# Antibody substitutions on a helical surface of an Emticicia protein

Picture a helical surface where methionines and aromatic rings lie among acidic side chains. That was the patch an antibody Fv covered on our target, the viral A-type inclusion protein from Emticicia, whose sequence here may represent a single domain. Every structure and every effect on binding came from computation, and none was measured at the bench.

The target: MKALLYILLAVITFSCANKYAEEAAKLKTETFKLHDEIMPVSMELETYRNKVMKKAETMDSTAKNQALEISKQLDQAYTDMEAWMPKLGDAADMKDGQEKVTALTELKAEGNKLKQKTIDARKKAEDFLK

The starting antibody: VH: QVQLQESGPGLVKPSETLSLTCTVSGFTDDLLDIHWVRQAPGKGLEWLGVIISDGLTNYNTPFTSRLTISVDTSKNQFSLKLSSVTAADTAVYYCARSLFGVIDHWGQGTLVTVSS VL: EIVLTQSPDFQSVTPKEKVTITCRASQSVGKRLHWYQQKPDQSPKLLIKHATKLESGIPSRFSGSGSGTDFTLTINSLEAEDAATYYCQQLDNFRSTFGQGTKLEIK

Modelled complex:
């Protein structure tokens, strides 16, 4: 009677651990792919900032203010990427379980916002440079 | 377990091109950012450049005119070419893997001597 | 370019003593500062990542501290096997630099 109960409890806890491990592995794959999508763009942001600021040197004060705002957005996207990567590494190293799944879920959401922010900043720079 | 192995000629003549290969194996994630680092005898570590997973490269400024880093993703083989070498390019050359901004695995290194 | 300056360049130390090595960055690197150990004729080995995080398999007598421009590697109760050269490294998305190295020898 008690031995069967212990076997049943062990099977239930093993099944839950497997589901968390499976979900964490999926989230890890998705966030690593997201990193690979952002990284090439992040590497270009300084070049875009330098080009935007150089073009603005010969323009009026409205365009110079626009260039400053674009430059700030490029810098913020870069800084956000540098802050995100260590957190992703830390979460990927966590023991399997609900806490790891929660951390990776939050980091995936943060990464999706970062991707959009990074692409939008580049787009604004490109439009300014046309 | 990520493993990196450098290979190539140990002796290169001045003015010629130094050419090395790094073979990477034993990994399960798809992210391969590969750095090249060298160390002249008795000297410190000098970063040369990186190639990221989509093939984009960034080189240390003094080497931008002489250095080419490339990849054959079908073989997980990375190449370093350094043109117009002099005795100052004599060093142990390492390839190394980074993940999320941290170099965590190094090859064993290979000594390249530039001499007539 | 971000320059990393280590201090001291060389230190002769007695086993069981506490050793500190500093690394100063020419501009802020946040916590993107890592520490490596290199023994003679060996490849560098990662000790500390992100300024303070001990790499798996590294003895707990090693610790790192700092943020921004000033960083410290500490070895509590030095062992003979810790005789090596130690490097700090900064790495961002684009580029990396290393400190000039600190050589520790055993008295």
């Amino acid at each position: 009677m008690k031995a069967l109960l212990y076997i049943l409890l062990a099977v239930i806890t093993f099944s839950c651990a497997n589901k968390y491990a499976e979900e964490a592995a999926k989230l890890k794959t998705e966030t690593f792919k997201l990193h690979d999508e952002i990284m090439p763009v992040s590497m270009e942001l300084e070049t875009y900032r330098n080009k935007v600021m150089k073009k603005a040197e010969t323009m009026d004060s409205t365009a110079k203010n626009q260039a400053l705002e674009i430059s700030k957005q490029l810098d913020q996207a870069y800084t956000d990427m540098e802050a995100w990567m260590p957190k992703l590494g830390d979460a990927a190293d966590m023991k399997d379980g609900q806490e790891k799944v929660t951390a990776l879920t939050e980091l995936k959401a943060e990464g999706n916002k970062l991707k959009q922010k990074t692409i939008d900043a580049r787009k604004k720079a490109e439009d300014f440079l046309k | 377990q990520v493993q990196l192995q450098e290979s190539g000629p140990g002796l290169v003549k001045p003015s010629e091109t130094l050419s090395l290969t790094c073979t990477v194996s034993g990994f399960t994630d798809d992210l391969l950012d590969i750095h090249w680092v060298r160390q002249a005898p008795g000297k410190g570590l000098e970063w040369l450049g990186v190639i990221i997973s989509d093939g984009l490269t960034n080189y240390n400024t003094p080497f931008t005119s002489r250095l080419t880093i490339s990849v054959d993703t079908s073989k997980n083989q990375f190449s370093l070419k350094l043109s117009s070498v002099t005795a100052a390019d004599t060093a142990v050359y390492y390839c190394a893997r980074s993940l999320f901004g941290v170099i965590d695995h190094w090859g064993q290194g290979t000594l390249v001597t530039v001499s007539s | 370019e971000i320059v990393l300056t280590q201090s001291p360049d060389f230190q002769s130390v007695t086993p069981k003593e506490k050793v500190t090595i500093t690394c100063r960055a020419s501009q802020s690197v946040g916590k993107r500062l890592h520490w490596y150990q290199q023994k003679p004729d060996q490849s560098p080995k990662l000790l500390i990542k992100h300024a303070t995080k001990l790499e798996s398999g590294i003895p707990s007598r090693f610790s790192g501290s700092g943020s921004g421009t000033d960083f410290t590697l500490t070895i509590n109760s030095l062992e003979a096997e810790d005789a090596a050269t130690y490097y700090c490294q900064q790495l961002d998305n684009f580029r990396s630099t290393f400190g000039q190295g600190t050589k520790l020898e055993i008295k």

Numbering runs sequentially along each chain. At the outset, the heavy-chain loops covered the target from Phe32 to Met43 and reached across to Met85, Leu88 and Gly89. The light-chain loops shared target Met39 and Met43 and extended to Tyr78, Glu82, Pro86 and Asp90. We will compare each design with the best one before it, the working design.

## Heavy-chain D29S

The first design carried heavy-chain D29S, and the predicted effect was negative. In CDR-H1, the aspartate had rested against target Phe32, whereas the shorter serine only grazed target Asp36. It seems to have given up packing for little in return. The starting antibody remained the working design.

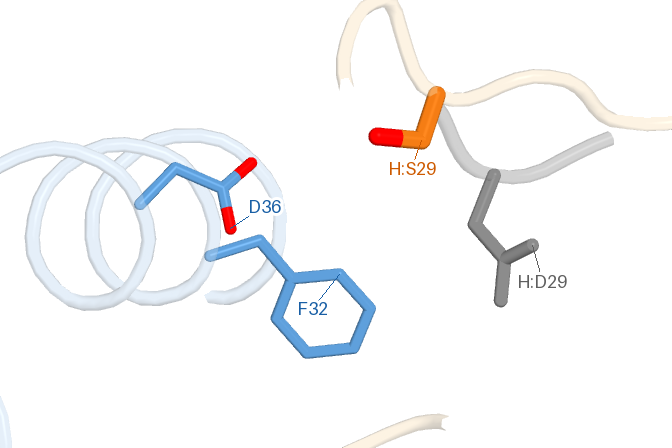
Heavy-chain D29S beside target Phe32 and Asp36, with the old side chain gray, the new one orange and target residues blue. Here and below, any dashes link polar atoms that lie close in one sampled model; some don't hold up in repeat predictions, and the text doesn't count them.

## Light-chain D92T

Light-chain D92T, in CDR-L3, was predicted to boost binding. The aspartate had hydrogen-bonded to target Tyr78 and lain against it, yet the threonine hardly reached that residue.

So look at the neighbors. Light-chain Asn93 gained a backbone hydrogen bond to target Tyr78 and contact with target Glu46, while light-chain Phe94 replaced it against target Met39. Farther away, heavy-chain Asp29 and Leu31 left target Phe32. The loop may have settled more comfortably, and shedding a negative charge near an acidic surface may also have helped. This became the working design.

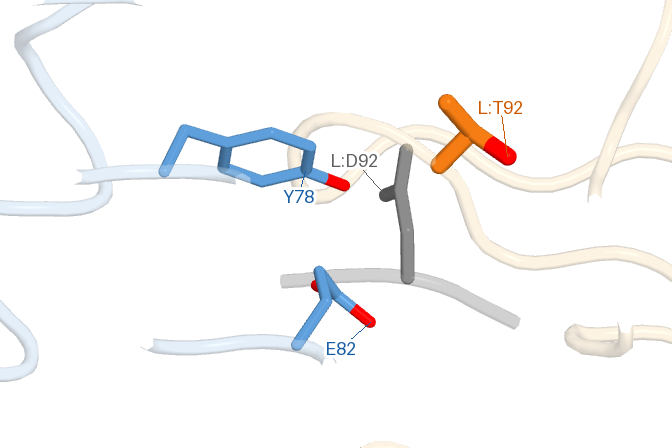
Light-chain D92T with target Tyr78 and Glu82.

## Heavy-chain D29S on the light-chain D92T background

Heavy-chain D29S came up again, and this time predicted binding was essentially unchanged. Neither aspartate nor serine held a lasting contact with the target. With the packing against target Phe32 already gone, there was presumably little to lose. The substitution was not kept.

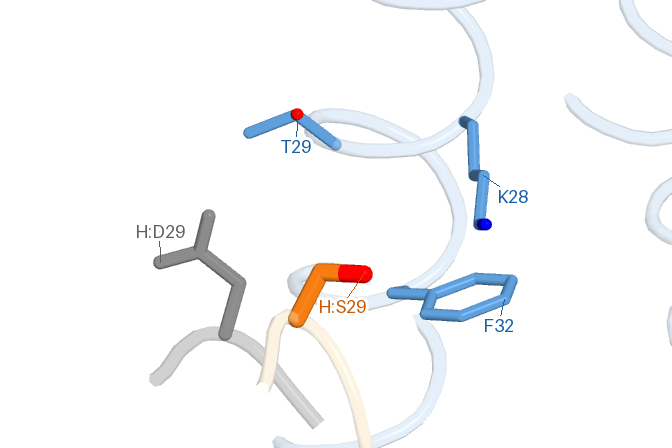
Heavy-chain D29S near target Lys28, Thr29 and Phe32.

## Heavy-chain F100H

In CDR-H3, heavy-chain F100H was far inferior by the score. The phenylalanine had nestled among target Phe32, His35, Met85, Leu88 and Gly89. With histidine, the antibody could not be placed reliably. A smaller, more polar ring probably suited this largely nonpolar patch poorly, and phenylalanine stayed.

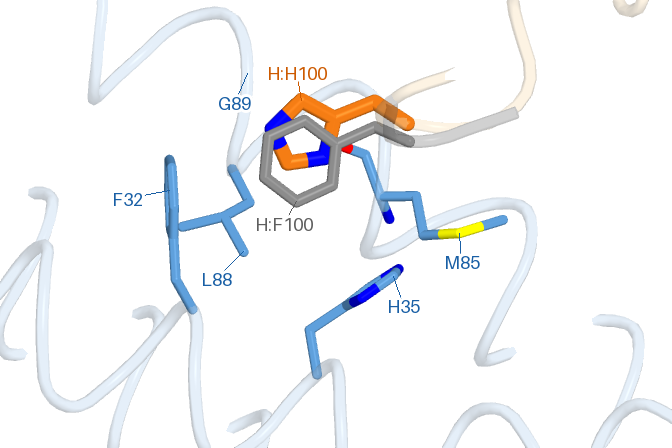
Heavy-chain F100H laid onto the earlier pose, among target Phe32, His35, Met85, Leu88 and Gly89.

## Heavy-chain F100W + light-chain N93H

Pairing heavy-chain F100W + light-chain N93H had a strongly negative predicted effect. Here the contacts offered no explanation. Tryptophan met the same target residues as phenylalanine, and histidine preserved the asparagine's contacts with target Glu46 and Tyr78, backbone hydrogen bond included. Either larger side chain might have fitted less well, but we cannot say which. Neither was retained.

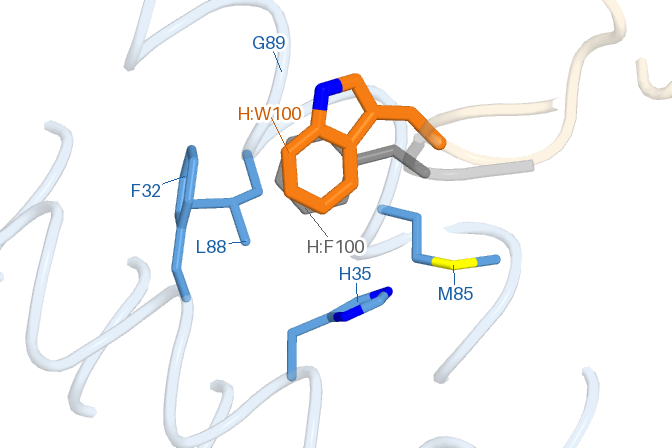
Heavy-chain F100W among target Phe32, His35, Met85, Leu88 and Gly89.

## Heavy-chain D33F + T57F

Heavy-chain D33F + T57F was predicted to diminish binding sharply. The CDR-H1 aspartate had just brushed target Met39, as the CDR-H2 threonine had target Met43. Aromatic rings often sit well against methionine, but this design yielded no dependable model of the complex. Perhaps one or both rings lacked room. The working design stood.

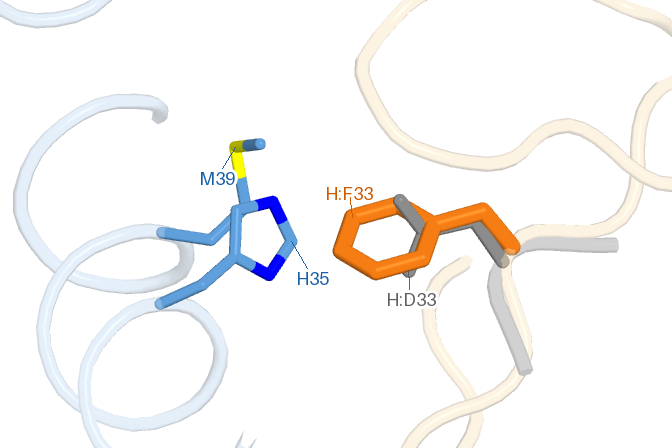
Heavy-chain D33F with target His35 and Met39.

## Light-chain F94L + R95K

The design with light-chain F94L + R95K was also far inferior by the score. In CDR-L3, the phenylalanine had covered target Met39, Ser42 and Met43, while the arginine lightly touched target Glu46. Afterward, the antibody's placement was uncertain. Both substitutions conserved chemical class, which suggests that shape or reach mattered at one position at least. The pair was set aside.

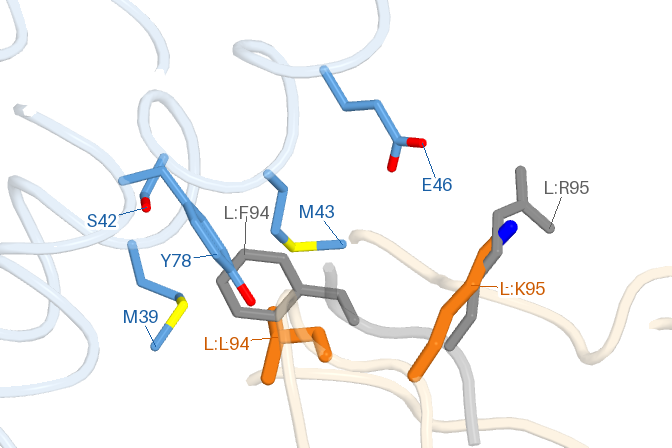
Light-chain F94L + R95K with target Met39, Ser42, Met43, Glu46 and Tyr78.

## Light-chain L91T

For light-chain L91T, the predicted effect was positive. Neither leucine nor threonine kept a steady hold on the target, so direct contacts did not explain the gain. A smaller residue may have altered how CDR-L3 was supported, though that is conjecture. It joined light-chain D92T in the working design.

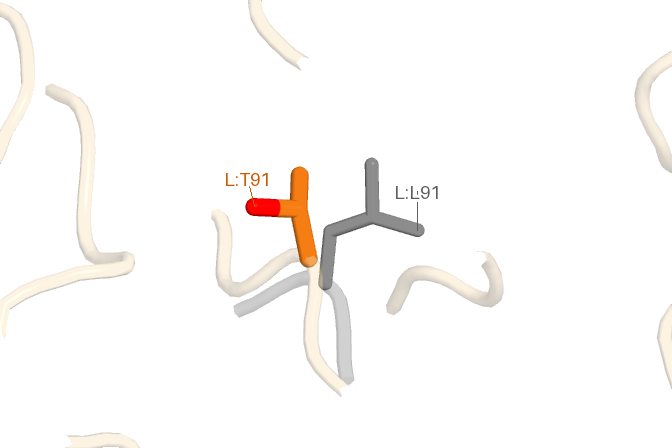
Light-chain L91T, with no target residue near enough to be drawn.

## Heavy-chain D33M

Heavy-chain D33M was predicted to diminish binding greatly. Where the aspartate had skimmed target His35 and Met39, the methionine leaned on target Asp36, and the antibody shifted. Heavy-chain Asp29 formed a salt bridge with target Lys33, and heavy-chain Leu31 met target Glu37. Meanwhile, heavy-chain Ile52 lost target Met39 and Met43, and heavy-chain Asp54 lost target Pro40. The new contacts apparently could not repay the lost CDR-H2 packing, and this design was not carried forward.

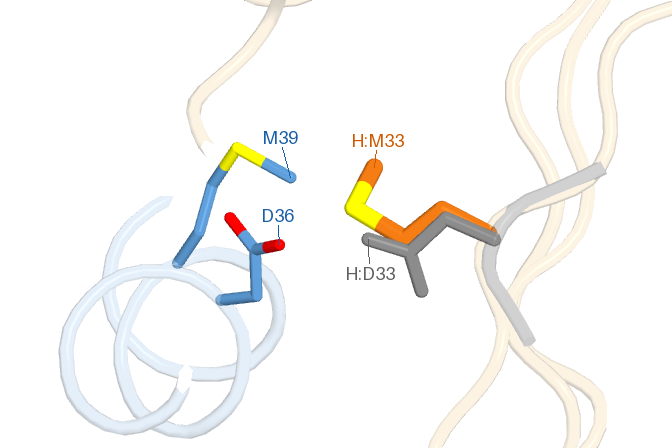
Heavy-chain D33M near target Asp36 and Met39, with the old binder laid onto the new pose.

## Light-chain F94M

Light-chain F94M had a strongly negative predicted effect. The ring had lain against target Met39, Ser42, Met43 and Tyr78, and with methionine no convincing arrangement emerged. Because this substitution came alone, it pointed to the position itself: a flexible hydrophobic chain seemed unable to stand in for a broad, flat ring. Phenylalanine was kept.

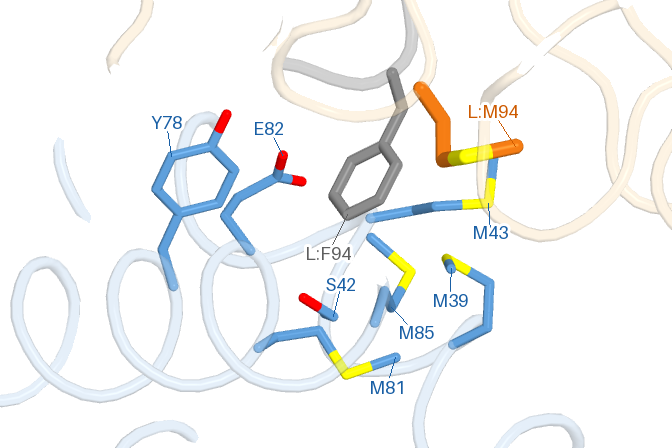
Light-chain F94M among target Met39, Ser42, Met43, Tyr78, Met81, Glu82 and Met85.

## Heavy-chain F100L + light-chain F94S

By the score, heavy-chain F100L + light-chain F94S was far inferior. It removed both the ring facing target Phe32 and Leu88 and the ring facing target Met39 and Met43, leaving no trustworthy pose. Lost nonpolar packing was a likely cause, although the two contributions could not be separated. The working design was unchanged.

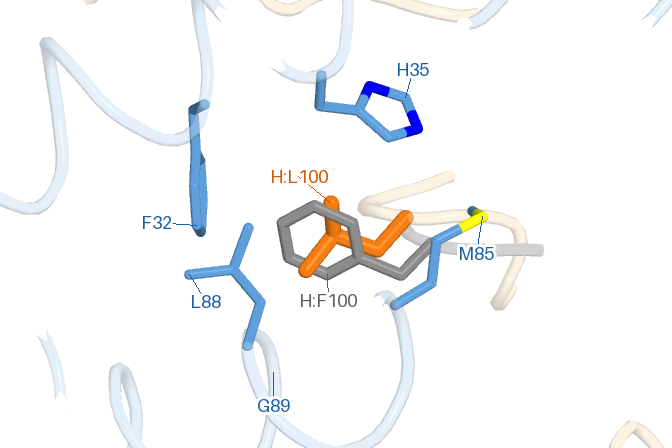
Heavy-chain F100L with target Phe32, His35, Met85, Leu88 and Gly89.

## Heavy-chain D29S + D33M

Together, heavy-chain D29S + D33M were predicted to boost binding. Heavy-chain Asp29, by then back against target Phe32, gave way to a serine that hydrogen-bonded to target Asp36. At heavy-chain position 33, glancing contacts with target His35 and Met39 became packing against Met39. Heavy-chain Leu31 gained a backbone hydrogen bond to target Asp36 and contact with target Met39, which heavy-chain Ile52 relinquished.

Recall that the methionine alone had fared much worse on this very background, and that the serine had not helped on earlier ones. One reading is that removing the charge at heavy-chain position 29 let CDR-H1 approach target Asp36, seating the methionine against a nonpolar partner. Both substitutions entered the working design.

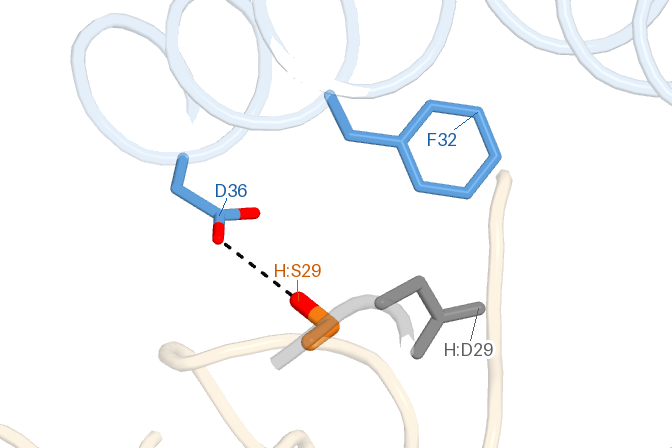
Heavy-chain D29S with target Phe32 and Asp36.

## Heavy-chain F100Q

With heavy-chain F100Q, the predicted effect was strongly negative. The phenylalanine had still occupied its patch between target Phe32 and Met85, whereas the glutamine design could not be positioned with confidence. A flexible, polar amide presumably could not reproduce the ring's fit, and it was dropped.

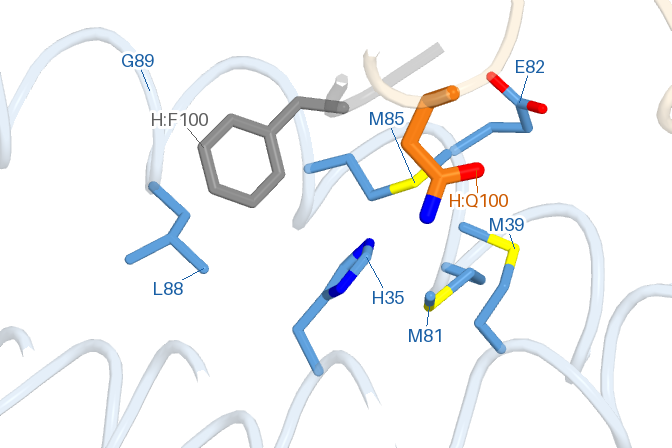
Heavy-chain F100Q laid onto the earlier pose, near target His35, Met39, Met81, Glu82, Met85, Leu88 and Gly89.

## Heavy-chain D54K

Heavy-chain D54K, in CDR-H2, was predicted to diminish binding by a wide margin. The aspartate had made only faint contact with target Pro40. The lysine formed a salt bridge with target Asp36, but the antibody moved: heavy-chain Ser29 and Leu31 lost their hydrogen bonds to that aspartate, and the leucine went over to target Phe32, His35 and Leu88. The lysine may have competed with CDR-H1 for the same partner. It was not adopted.

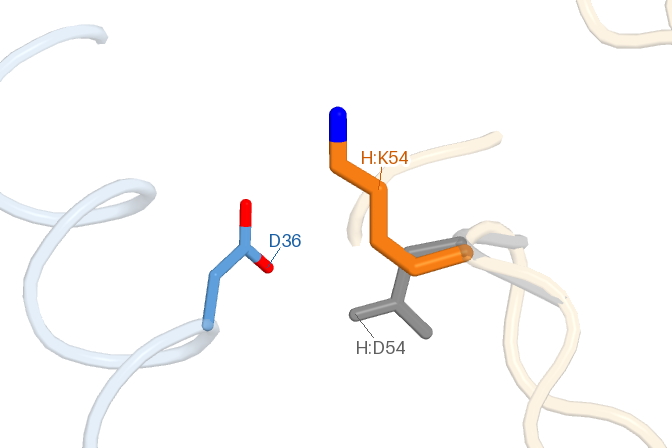
Heavy-chain D54K and target Asp36, with the old binder laid onto the new pose.

## Heavy-chain D29S + D33M with light-chain L91T + D92T

The best design overall combined heavy-chain D29S + D33M with light-chain L91T + D92T. It was far superior to the start by the score, and its interface was modelled with confidence.

Its sequence: VH: QVQLQESGPGLVKPSETLSLTCTVSGFTSDLLMIHWVRQAPGKGLEWLGVIISDGLTNYNTPFTSRLTISVDTSKNQFSLKLSSVTAADTAVYYCARSLFGVIDHWGQGTLVTVSS VL: EIVLTQSPDFQSVTPKEKVTITCRASQSVGKRLHWYQQKPDQSPKLLIKHATKLESGIPSRFSGSGSGTDFTLTINSLEAEDAATYYCQQTTNFRSTFGQGTKLEIK

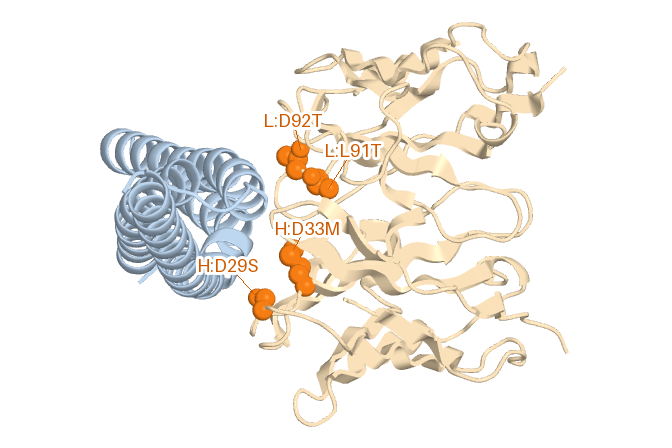
The whole final complex, with the target pale blue, the binder pale orange and side chains that differ from the start as orange spheres.

So what did this target want? The predictions favored phenylalanine at heavy-chain position 100 and light-chain position 94, each against a largely nonpolar patch. Around those rings, heavy-chain Ile52 and Leu56 covered target Pro40 and Met43, while light-chain Lys53 and Arg95 formed salt bridges with target Asp90 and Glu46, though none of these was tested alone.

The predictions also favored threonine at light-chain positions 91 and 92, and a partnership in CDR-H1: a small, neutral hydrogen-bonding residue at heavy-chain position 29 for target Asp36, with methionine at heavy-chain position 33 for target Met39. They argued against replacing either phenylalanine, installing that methionine without the serine, or adding a salt bridge at the cost of the hydrogen bonds to target Asp36.